The target is a universal stress protein from Bacillales.

Target sequence: MELAYKTVLVAVDGSEEAERALAKAIQVAKRNNAKLVITHVADLGVYTGNVYNPTFHESLVSYGEEILSAYKDRATEAEIEVETYLAYGSAKSVIPKDVAIKFNVDLIVCGAHGTNAVERLFIGSVSESITRLAKCDVLVVKK

Starting binder sequence: GRLEIEGYVEGNEQTVLKIRQKLKEILLKIKKYDKIHATFYVYNKETGDDDIEIFNFDAEKEEQ

Modelled complex:
């Protein structure tokens, strides 16, 4: 069978859905001999136009680095090529428009919902935006 | 123009890859559409996986 993907991107936010997405992304990367890029978007939300707290900014960055490090360890155990990338901004646009382009991504893997999964009948707003904005293939992991 | 496809698939990754390849072949042969956006709701009864797979094809990028 033809190998479909060379670079797989998975977006994570520490949720259970993100962990399932990571597990699936690792499987896909292994089957395709693909590089895995694990990204987290630190949303500094009120950064533009608001007074920000430097300690809060550092906490968001530290959190992102912690989850990326833990997830990188899991991918390394699976013996695939892996890179982590902490990005900033709105995940809805940053993932499909900035990160996917930066790494020449040909598949984006994401969970159906983020840390706030109140809409179990629908996919979350980040995943919905990725499916509409990405120019590459997308895999939304529901289960 | 752009072809929009939505479908339900019971199968595994190989099933979906075959469908993906067939869609690409149709796009390039017919030349009625220059882009495909295909959404597949995929269920694998052997593993219980329940995923949404989106394929994006742009004939201008694929042929040149």
């Amino acid at each position: 069978m033809e190998l479909a993907y060379k670079t797989v991107l998975v977006a994570v936010d520490g949720s259970e859905e993100a962990e399932r997405a990571l597990a699936k992304a690792i499987q896909v990367a292994k089957r395709n001999n693909a590089k895995l890029v694990i990204t987290h978007v630190a949303d500094l939300g009120v950064y533009t136009g608001n007074v920000y707290n430097p300690t809060f900014h550092e906490s968001l960055v530290s959190y992102g680095e912690e989850i990326l490090s833990a997830y990188k360890d899991r991918a390394t155990e699976a013996e695939i090529e892996v890179e982590t990338y902490l990005a900033y901004g709105s995940a809805k646009s940053v993932i499909p428009k900035d990160v996917a382009i930066k790494f020449n991504v040909d598949l984006i893997v994401c969970g159906a919902h983020g840390t706030n999964a109140v809409e179990r009948l629908f996919i979350g707003s980040v995943s919905e935006s990725i499916t509409r904005l990405a120019k590459c293939d997308v895999l939304v992991v529901k289960k | 123009g752009r072809l929009e496809i939505e479908g339900y698939v019971e199968g595994n990754e190989q099933t979906v890859l075959k469908i993906r390849q067939k869609l690409k072949e149709i796009l390039l042969k017919i030349k009625k559409y220059d882009k495909i956006h295909a959404t597949f709701y995929v269920y694998n009864k052997e593993t219980g996986d329940d995923d949404i797979e989106i394929f994006n094809f742009d004939a201008e990028k694929e042929e040149q």

All structures and binding effects described here come from computation, and none was measured.

## Variant 1: G48D

G48D gave a large predicted loss. The binder's Gly48, in strand 3, had only grazed the target's Lys143, and with aspartate there the binder could not be placed reliably. So slight a contact does not explain the loss, though glycine may have allowed a backbone shape that aspartate resisted.

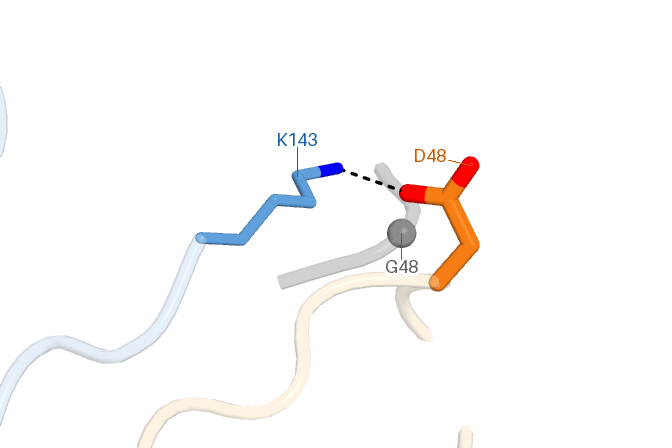
G48D beside Lys143, with the old residue in gray, the new side chain in orange and the target in blue. Throughout, dashed lines are the polar contacts of just the one model drawn; the text goes by what most predictions agree on, which may be fewer bonds.

## Variant 2: R20S

With R20S, the modelled interaction became much weaker. Arg20, on the binder's helix 1, had formed a salt bridge with the target's Asp137. Serine has neither the charge nor the reach for that pairing, which probably explains why no convincing complex emerged.

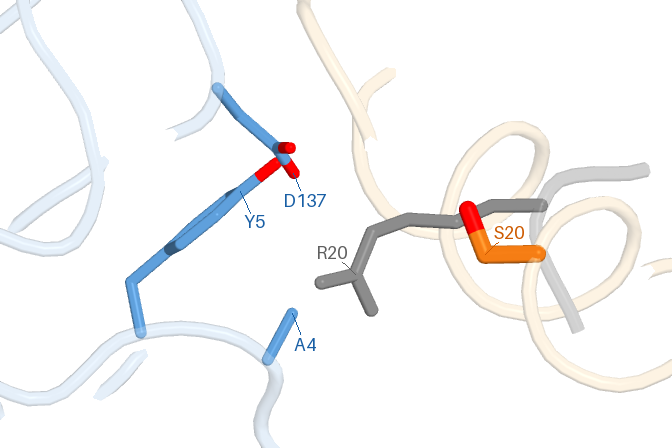
R20S laid onto the incumbent's pose, with target residues Ala4, Tyr5 and Asp137.

## Variant 3: L17I

L17I left predicted affinity about the same and was not kept. Leu17, on helix 1, had just brushed the target's Ala4, whereas isoleucine lay against Leu3, Ala4 and Tyr5. Nearby binder residues also gained contacts while strand 3 lost some, so the effects may have cancelled.

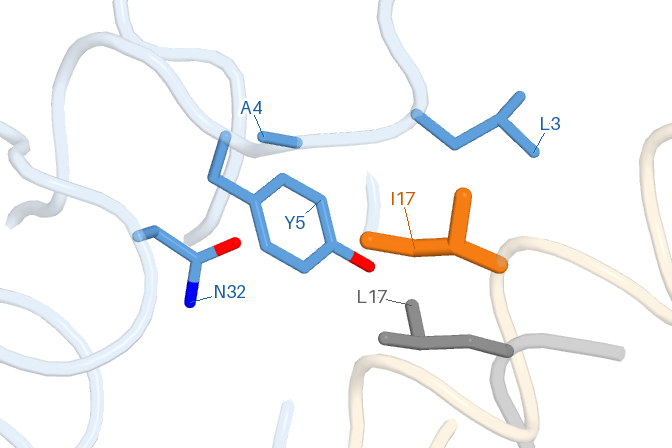
L17I among target residues Leu3, Ala4, Tyr5 and Asn32.

## Variant 4: D49Q

D49Q was predicted to diminish binding sharply. Asp49, in strand 3, had made a salt bridge with the target's Lys24, and with neutral glutamine the binding mode became uncertain. A side chain offering only hydrogen bonds was apparently no substitute for the charge.

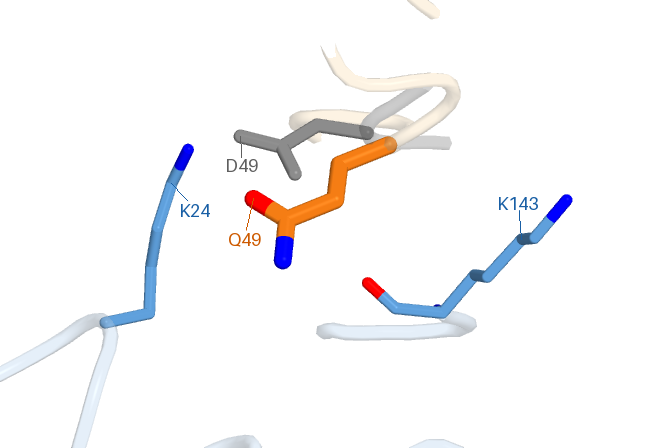
D49Q superimposed on the incumbent's pose, with target residues Lys24 and Lys143.

## Variant 5: D50W

Predicted affinity was far lower with D50W. The binder's Asp50 had paired its backbone with that of the target's Lys142, but the tryptophan variant had no dependable placement. A bulky, uncharged ring probably suited this lysine-bearing end of the target's strand poorly.

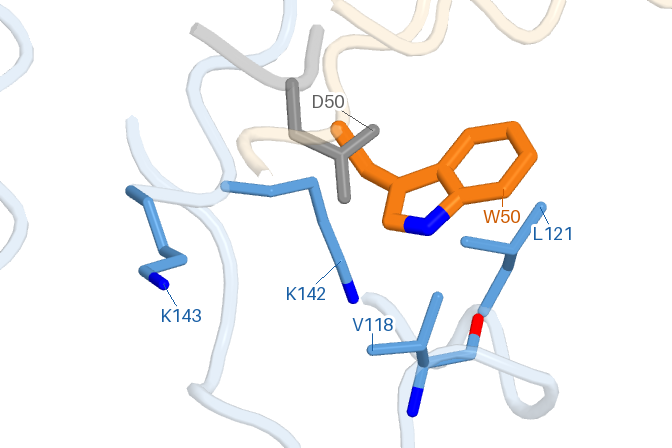
D50W with target residues Val118, Leu121, Lys142 and Lys143.

## Variant 6: E53L

E53L produced a large predicted gain, and this variant became the incumbent. Both residues rested on the target's Leu139 from strand 3, so the likely benefit was replacing a charge with a hydrocarbon against a nonpolar surface. Elsewhere, strand 3 shed some packing, while the binder's Asn12 reached the target's Arg31 and its Glu13 settled against the target's Tyr5 and Val28.

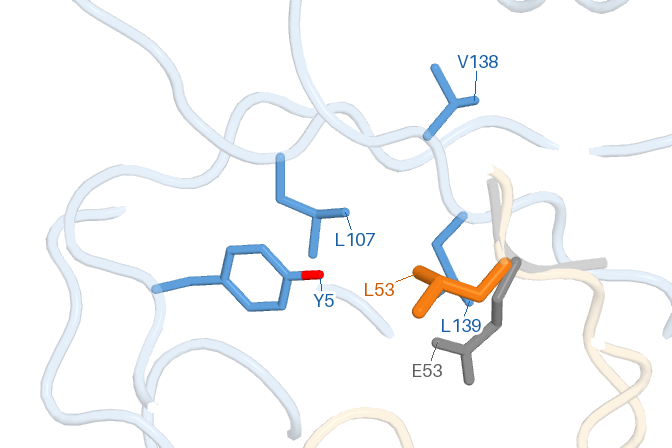
E53L with target residues Tyr5, Leu107, Val138 and Leu139.

## Variant 7: D50E

D50E made no appreciable difference to predicted binding, and the incumbent stood. Glutamate kept the backbone hydrogen bond to the target's Lys142 and added one to Lys143, but gave up aspartate's salt bridge and packing with Lys142. It looked like an even trade between two acids.

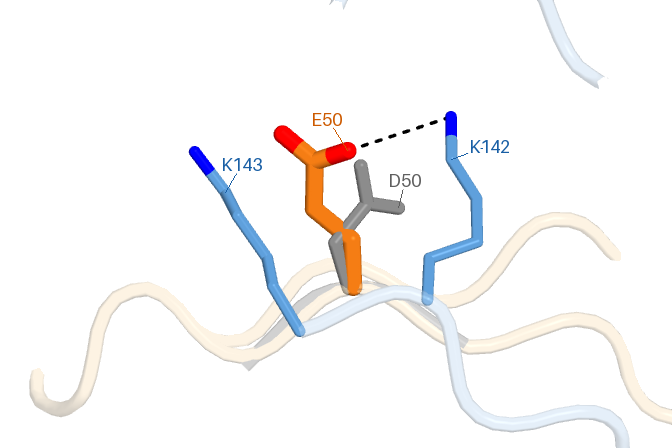
D50E beside the target's Lys142 and Lys143.

## Variant 8: Q14N and I52H

Together, Q14N and I52H were expected to hurt badly. Gln14, on helix 1, had lain against the target's Arg31 and hydrogen-bonded to its backbone; the shorter asparagine bonded to Asn32 instead. In strand 3, histidine retained isoleucine's backbone bond to the target's Val140 and its contact with Lys142, though it is more polar and favors strands less. Either change could have been responsible.

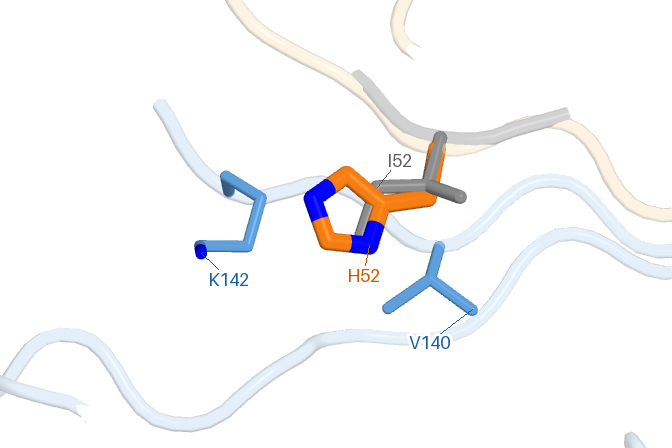
I52H beside the target's Val140 and Lys142.

## Variant 9: G48Y and D49S

Combining G48Y with D49S weakened the modelled interaction. Tyrosine only skimmed the target's Lys24, Arg31 and Leu139, serine reduced the salt bridge with Lys24 to a hydrogen bond, and helix 1 shifted its contacts toward the target's N terminus. The missing charge would fit the D49Q result, but the two changes were not separated.

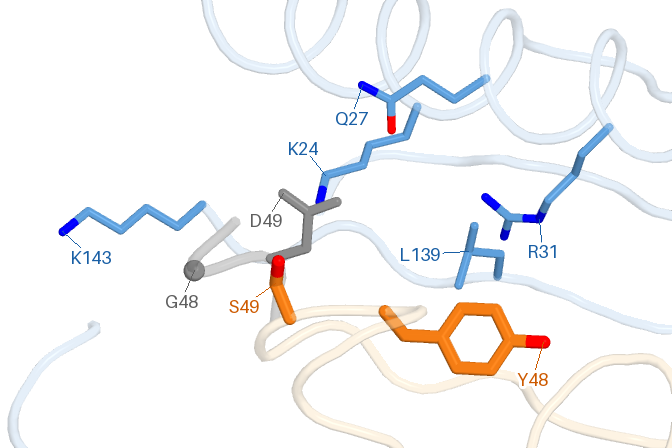
G48Y and D49S with target residues Lys24, Gln27, Arg31, Leu139 and Lys143.

## Variant 10: D50E and F55L

D50E with F55L was predicted to boost binding, and both were carried forward. Glu50 paired with the backbone of the target's Lys142 and Lys143, and its salt bridge went to the latter. Leu55 lay against the target's Asp137 as phenylalanine had, while the binder's Asn56 gained hydrogen bonds to Cys136 and Asp137. Since D50E alone had been neutral, F55L or the combination probably mattered, perhaps by letting strand 3 seat better.

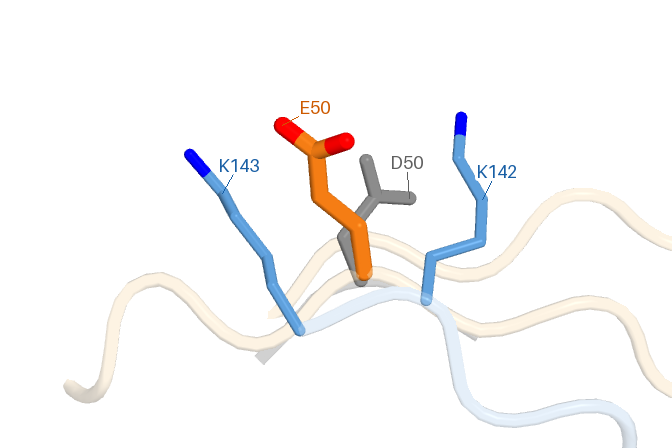
D50E with target residues Lys142 and Lys143.

## Variant 11: L17Y and R20D

Predicted affinity was lower with L17Y and R20D, both on helix 1. Leu17 had by now been touching the target's Ala4 and Tyr5, and tyrosine kept only Ala4. Aspartate lost the salt bridge to the target's Asp137 and found no lasting partner. That echoed R20S, although the tyrosine may have contributed.

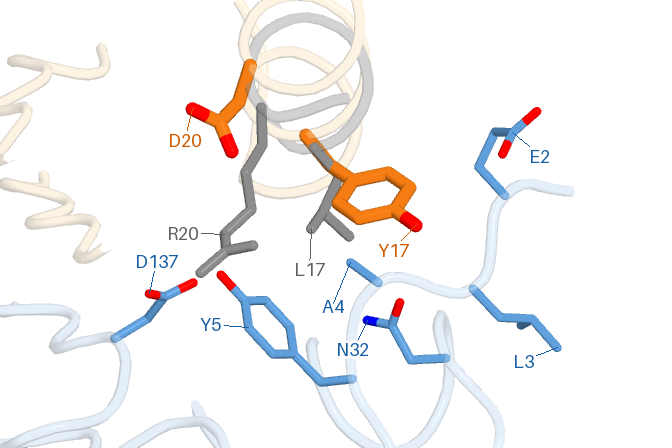
L17Y and R20D with target residues including Ala4, Tyr5 and Asp137.

## Variant 12: E13F

E13F brought a predicted loss. From helix 1, Glu13 had leaned on the target's Tyr5 and Val28 while making a salt bridge with Arg31 and a hydrogen bond with Asn32. Phenylalanine preserved only the packing, and the binder's Asn12 and Gln14 also lost contacts with Arg31. Nonpolar contact alone seemed insufficient here.

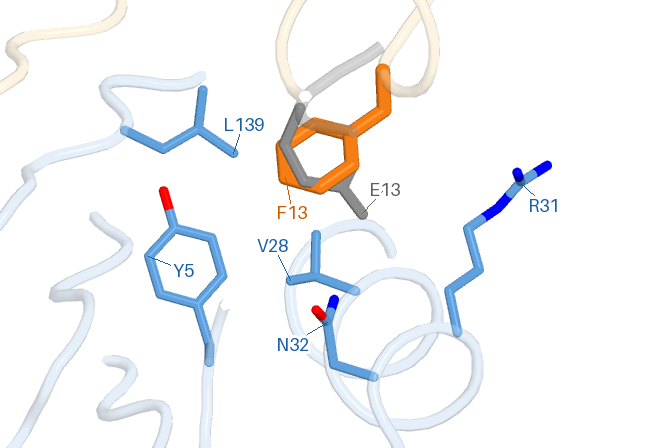
E13F among target residues Tyr5, Val28, Arg31, Asn32 and Leu139.

## Variant 13: N12G and Q21L

The pair N12G and Q21L diminished predicted binding. Glycine removed the binder loop's contact with the target's Arg31, and the binder's Gln14 lost its bond to that residue's backbone. On helix 1, leucine scarcely reached the target's Leu3, against which glutamine had rested. Either lost contact, or a floppier loop, might account for the result.

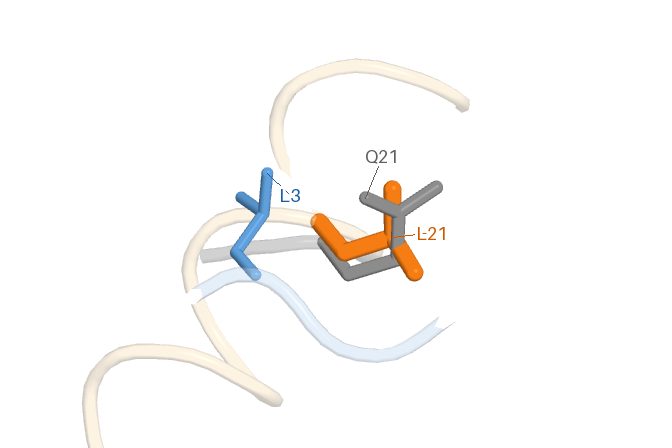
Q21L near the target's Leu3.

## Variant 14: R20K

With R20K the modelled interaction was essentially unchanged, and arginine stayed. Lysine maintained the salt bridge to the target's Asp137. Set beside the serine and aspartate variants, this suggested that the position needed a long, positively charged side chain, and that either kind would serve.

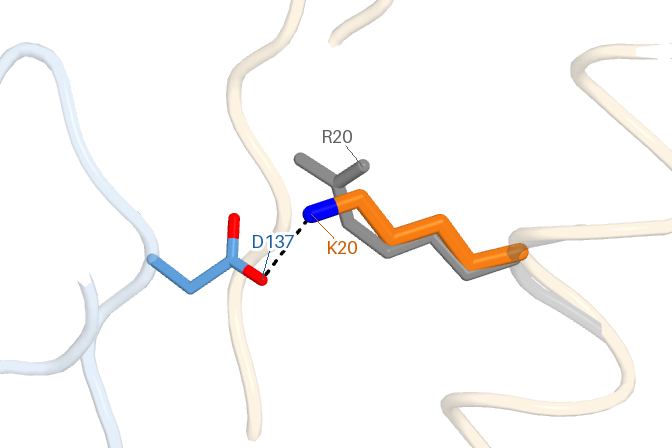
R20K beside the target's Asp137.

## Variant 15: F57L

F57L made predicted affinity much higher and was taken into the incumbent. Neither phenylalanine nor leucine at this strand 3 position had any persistent contact with the target, so the contacts do not explain the gain. An effect on the binder's own packing is possible, but that is conjecture.

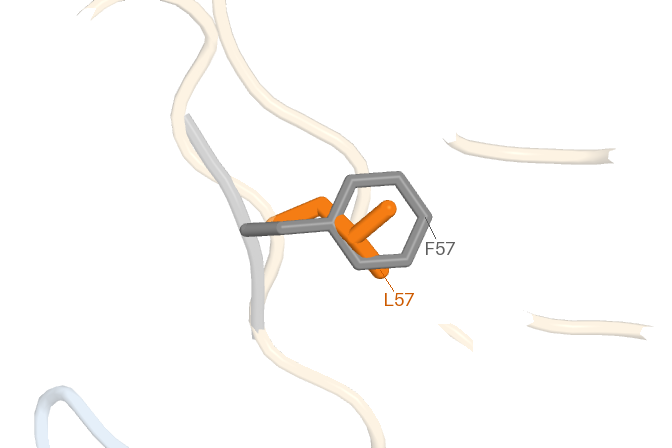
F57L, with no target residue near enough to be drawn.

## Variant 16: I54V

I54V was neutral for predicted binding and was not adopted. Like isoleucine, valine sat against the target's Thr131 and paired its backbone with Val138. Both are β-branched residues well suited to a strand, and the extra carbon apparently added little.

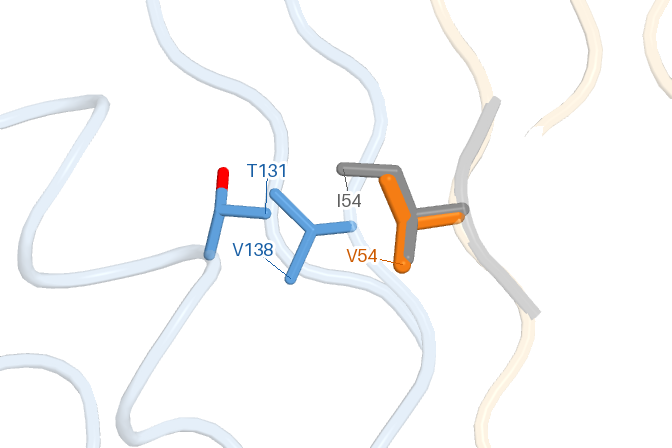
I54V with target residues Thr131 and Val138.

## Variant 17: E13S

A large predicted loss followed E13S. Serine managed a hydrogen bond to the target's Arg31 but gave up the salt bridge, the bond to Asn32 and the packing against Tyr5 and Val28. The binder's Asn12 and Gln14 also let go of Arg31. Phenylalanine had at least kept the packing, which may be why it cost less.

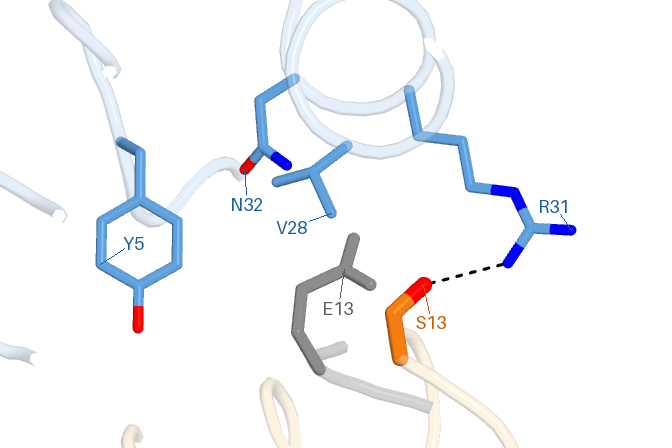
E13S among target residues Tyr5, Val28, Arg31 and Asn32.

## Variant 18: E50D and N56Y

Predicted affinity held level with E50D and N56Y, so neither was kept. Aspartate formed a salt bridge with the target's Lys142 but lost the backbone bond to Lys143. Farther along strand 3, tyrosine exchanged asparagine's hydrogen bond to the target's Cys136 for packing against Lys135 and Cys136, while its backbone still bonded to Asp137. These trades may have roughly balanced.

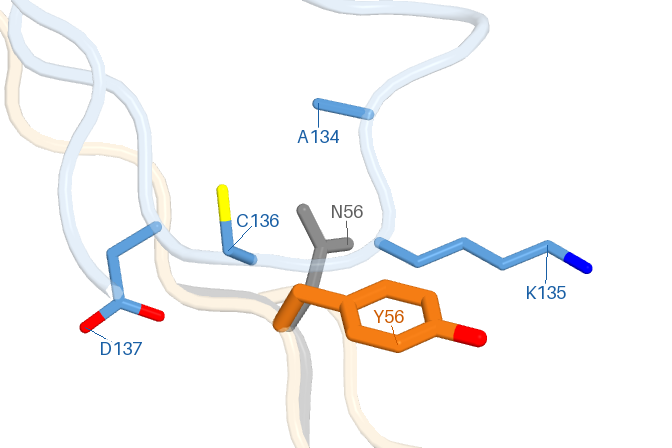
N56Y with target residues Ala134, Lys135, Cys136 and Asp137.

## Variant 19: E13H and L17I

E13H with L17I was expected to hurt, and the incumbent remained. Histidine touched the target's Val28 and Arg31 but lacked glutamate's salt bridge, its bond to Asn32 and its contact with Tyr5. Isoleucine met the target's Ala4 and Tyr5 just as leucine had. Because L17I had been neutral in the starting design, E13H was the likelier cause.

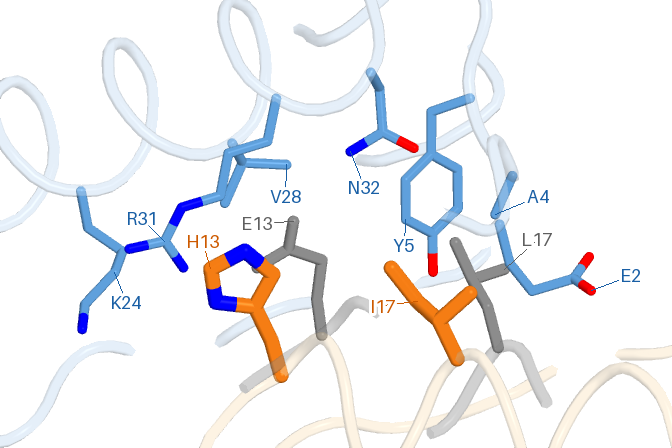
E13H and L17I with target residues including Ala4, Tyr5, Val28, Arg31 and Asn32.

## The final design and what the predictions favor

The best design was variant 15, which carried D50E, E53L, F55L and F57L. Its interface was modelled with confidence, and its predicted binding was far stronger than that of the start.

Final binder sequence: GRLEIEGYVEGNEQTVLKIRQKLKEILLKIKKYDKIHATFYVYNKETGDEDILILNLDAEKEEQ

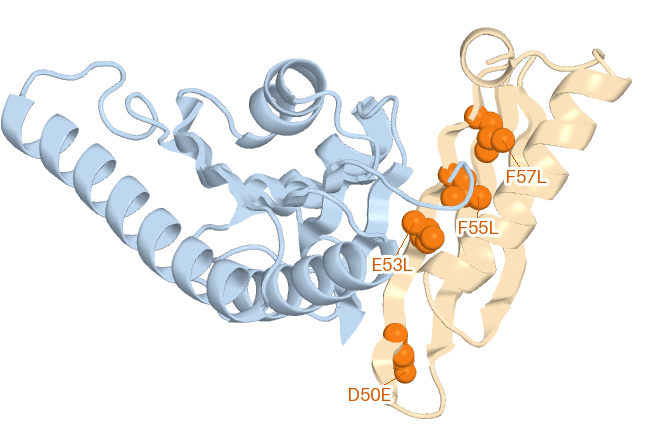
The whole final complex, with the target in pale blue, the binder in pale orange and the side chains that differ from the start as orange spheres.

The predictions favored a binder whose strand 3 paired its backbone with the target's strand from Val138 to Lys143, with side chains matched to the surface alongside. That meant acids at binder positions 49 and 51 facing the target's Lys24, although 51 was never varied, and either acid at 50 near the target's Lys142 and Lys143. Leucine at 53, against the target's Leu139, was much preferred to glutamate, and either isoleucine or valine served at 54. Leucine was also favored over phenylalanine at 57, outside the contact surface, and probably at 55.

On helix 1, the predictions favored glutamate at 13, which combined packing against the target's Tyr5 and Val28 with polar bonds to Arg31 and Asn32. Position 17 accepted leucine or isoleucine, and position 20 called for arginine or lysine to meet the target's Asp137.

The changes to avoid were those that removed the charge at binder positions 13, 20 or 49, or put tryptophan at 50 or aspartate at 48. Keeping the binder's Asn12, Gln14, Gln21 and Ile52 also looked prudent, though that evidence came only from paired changes.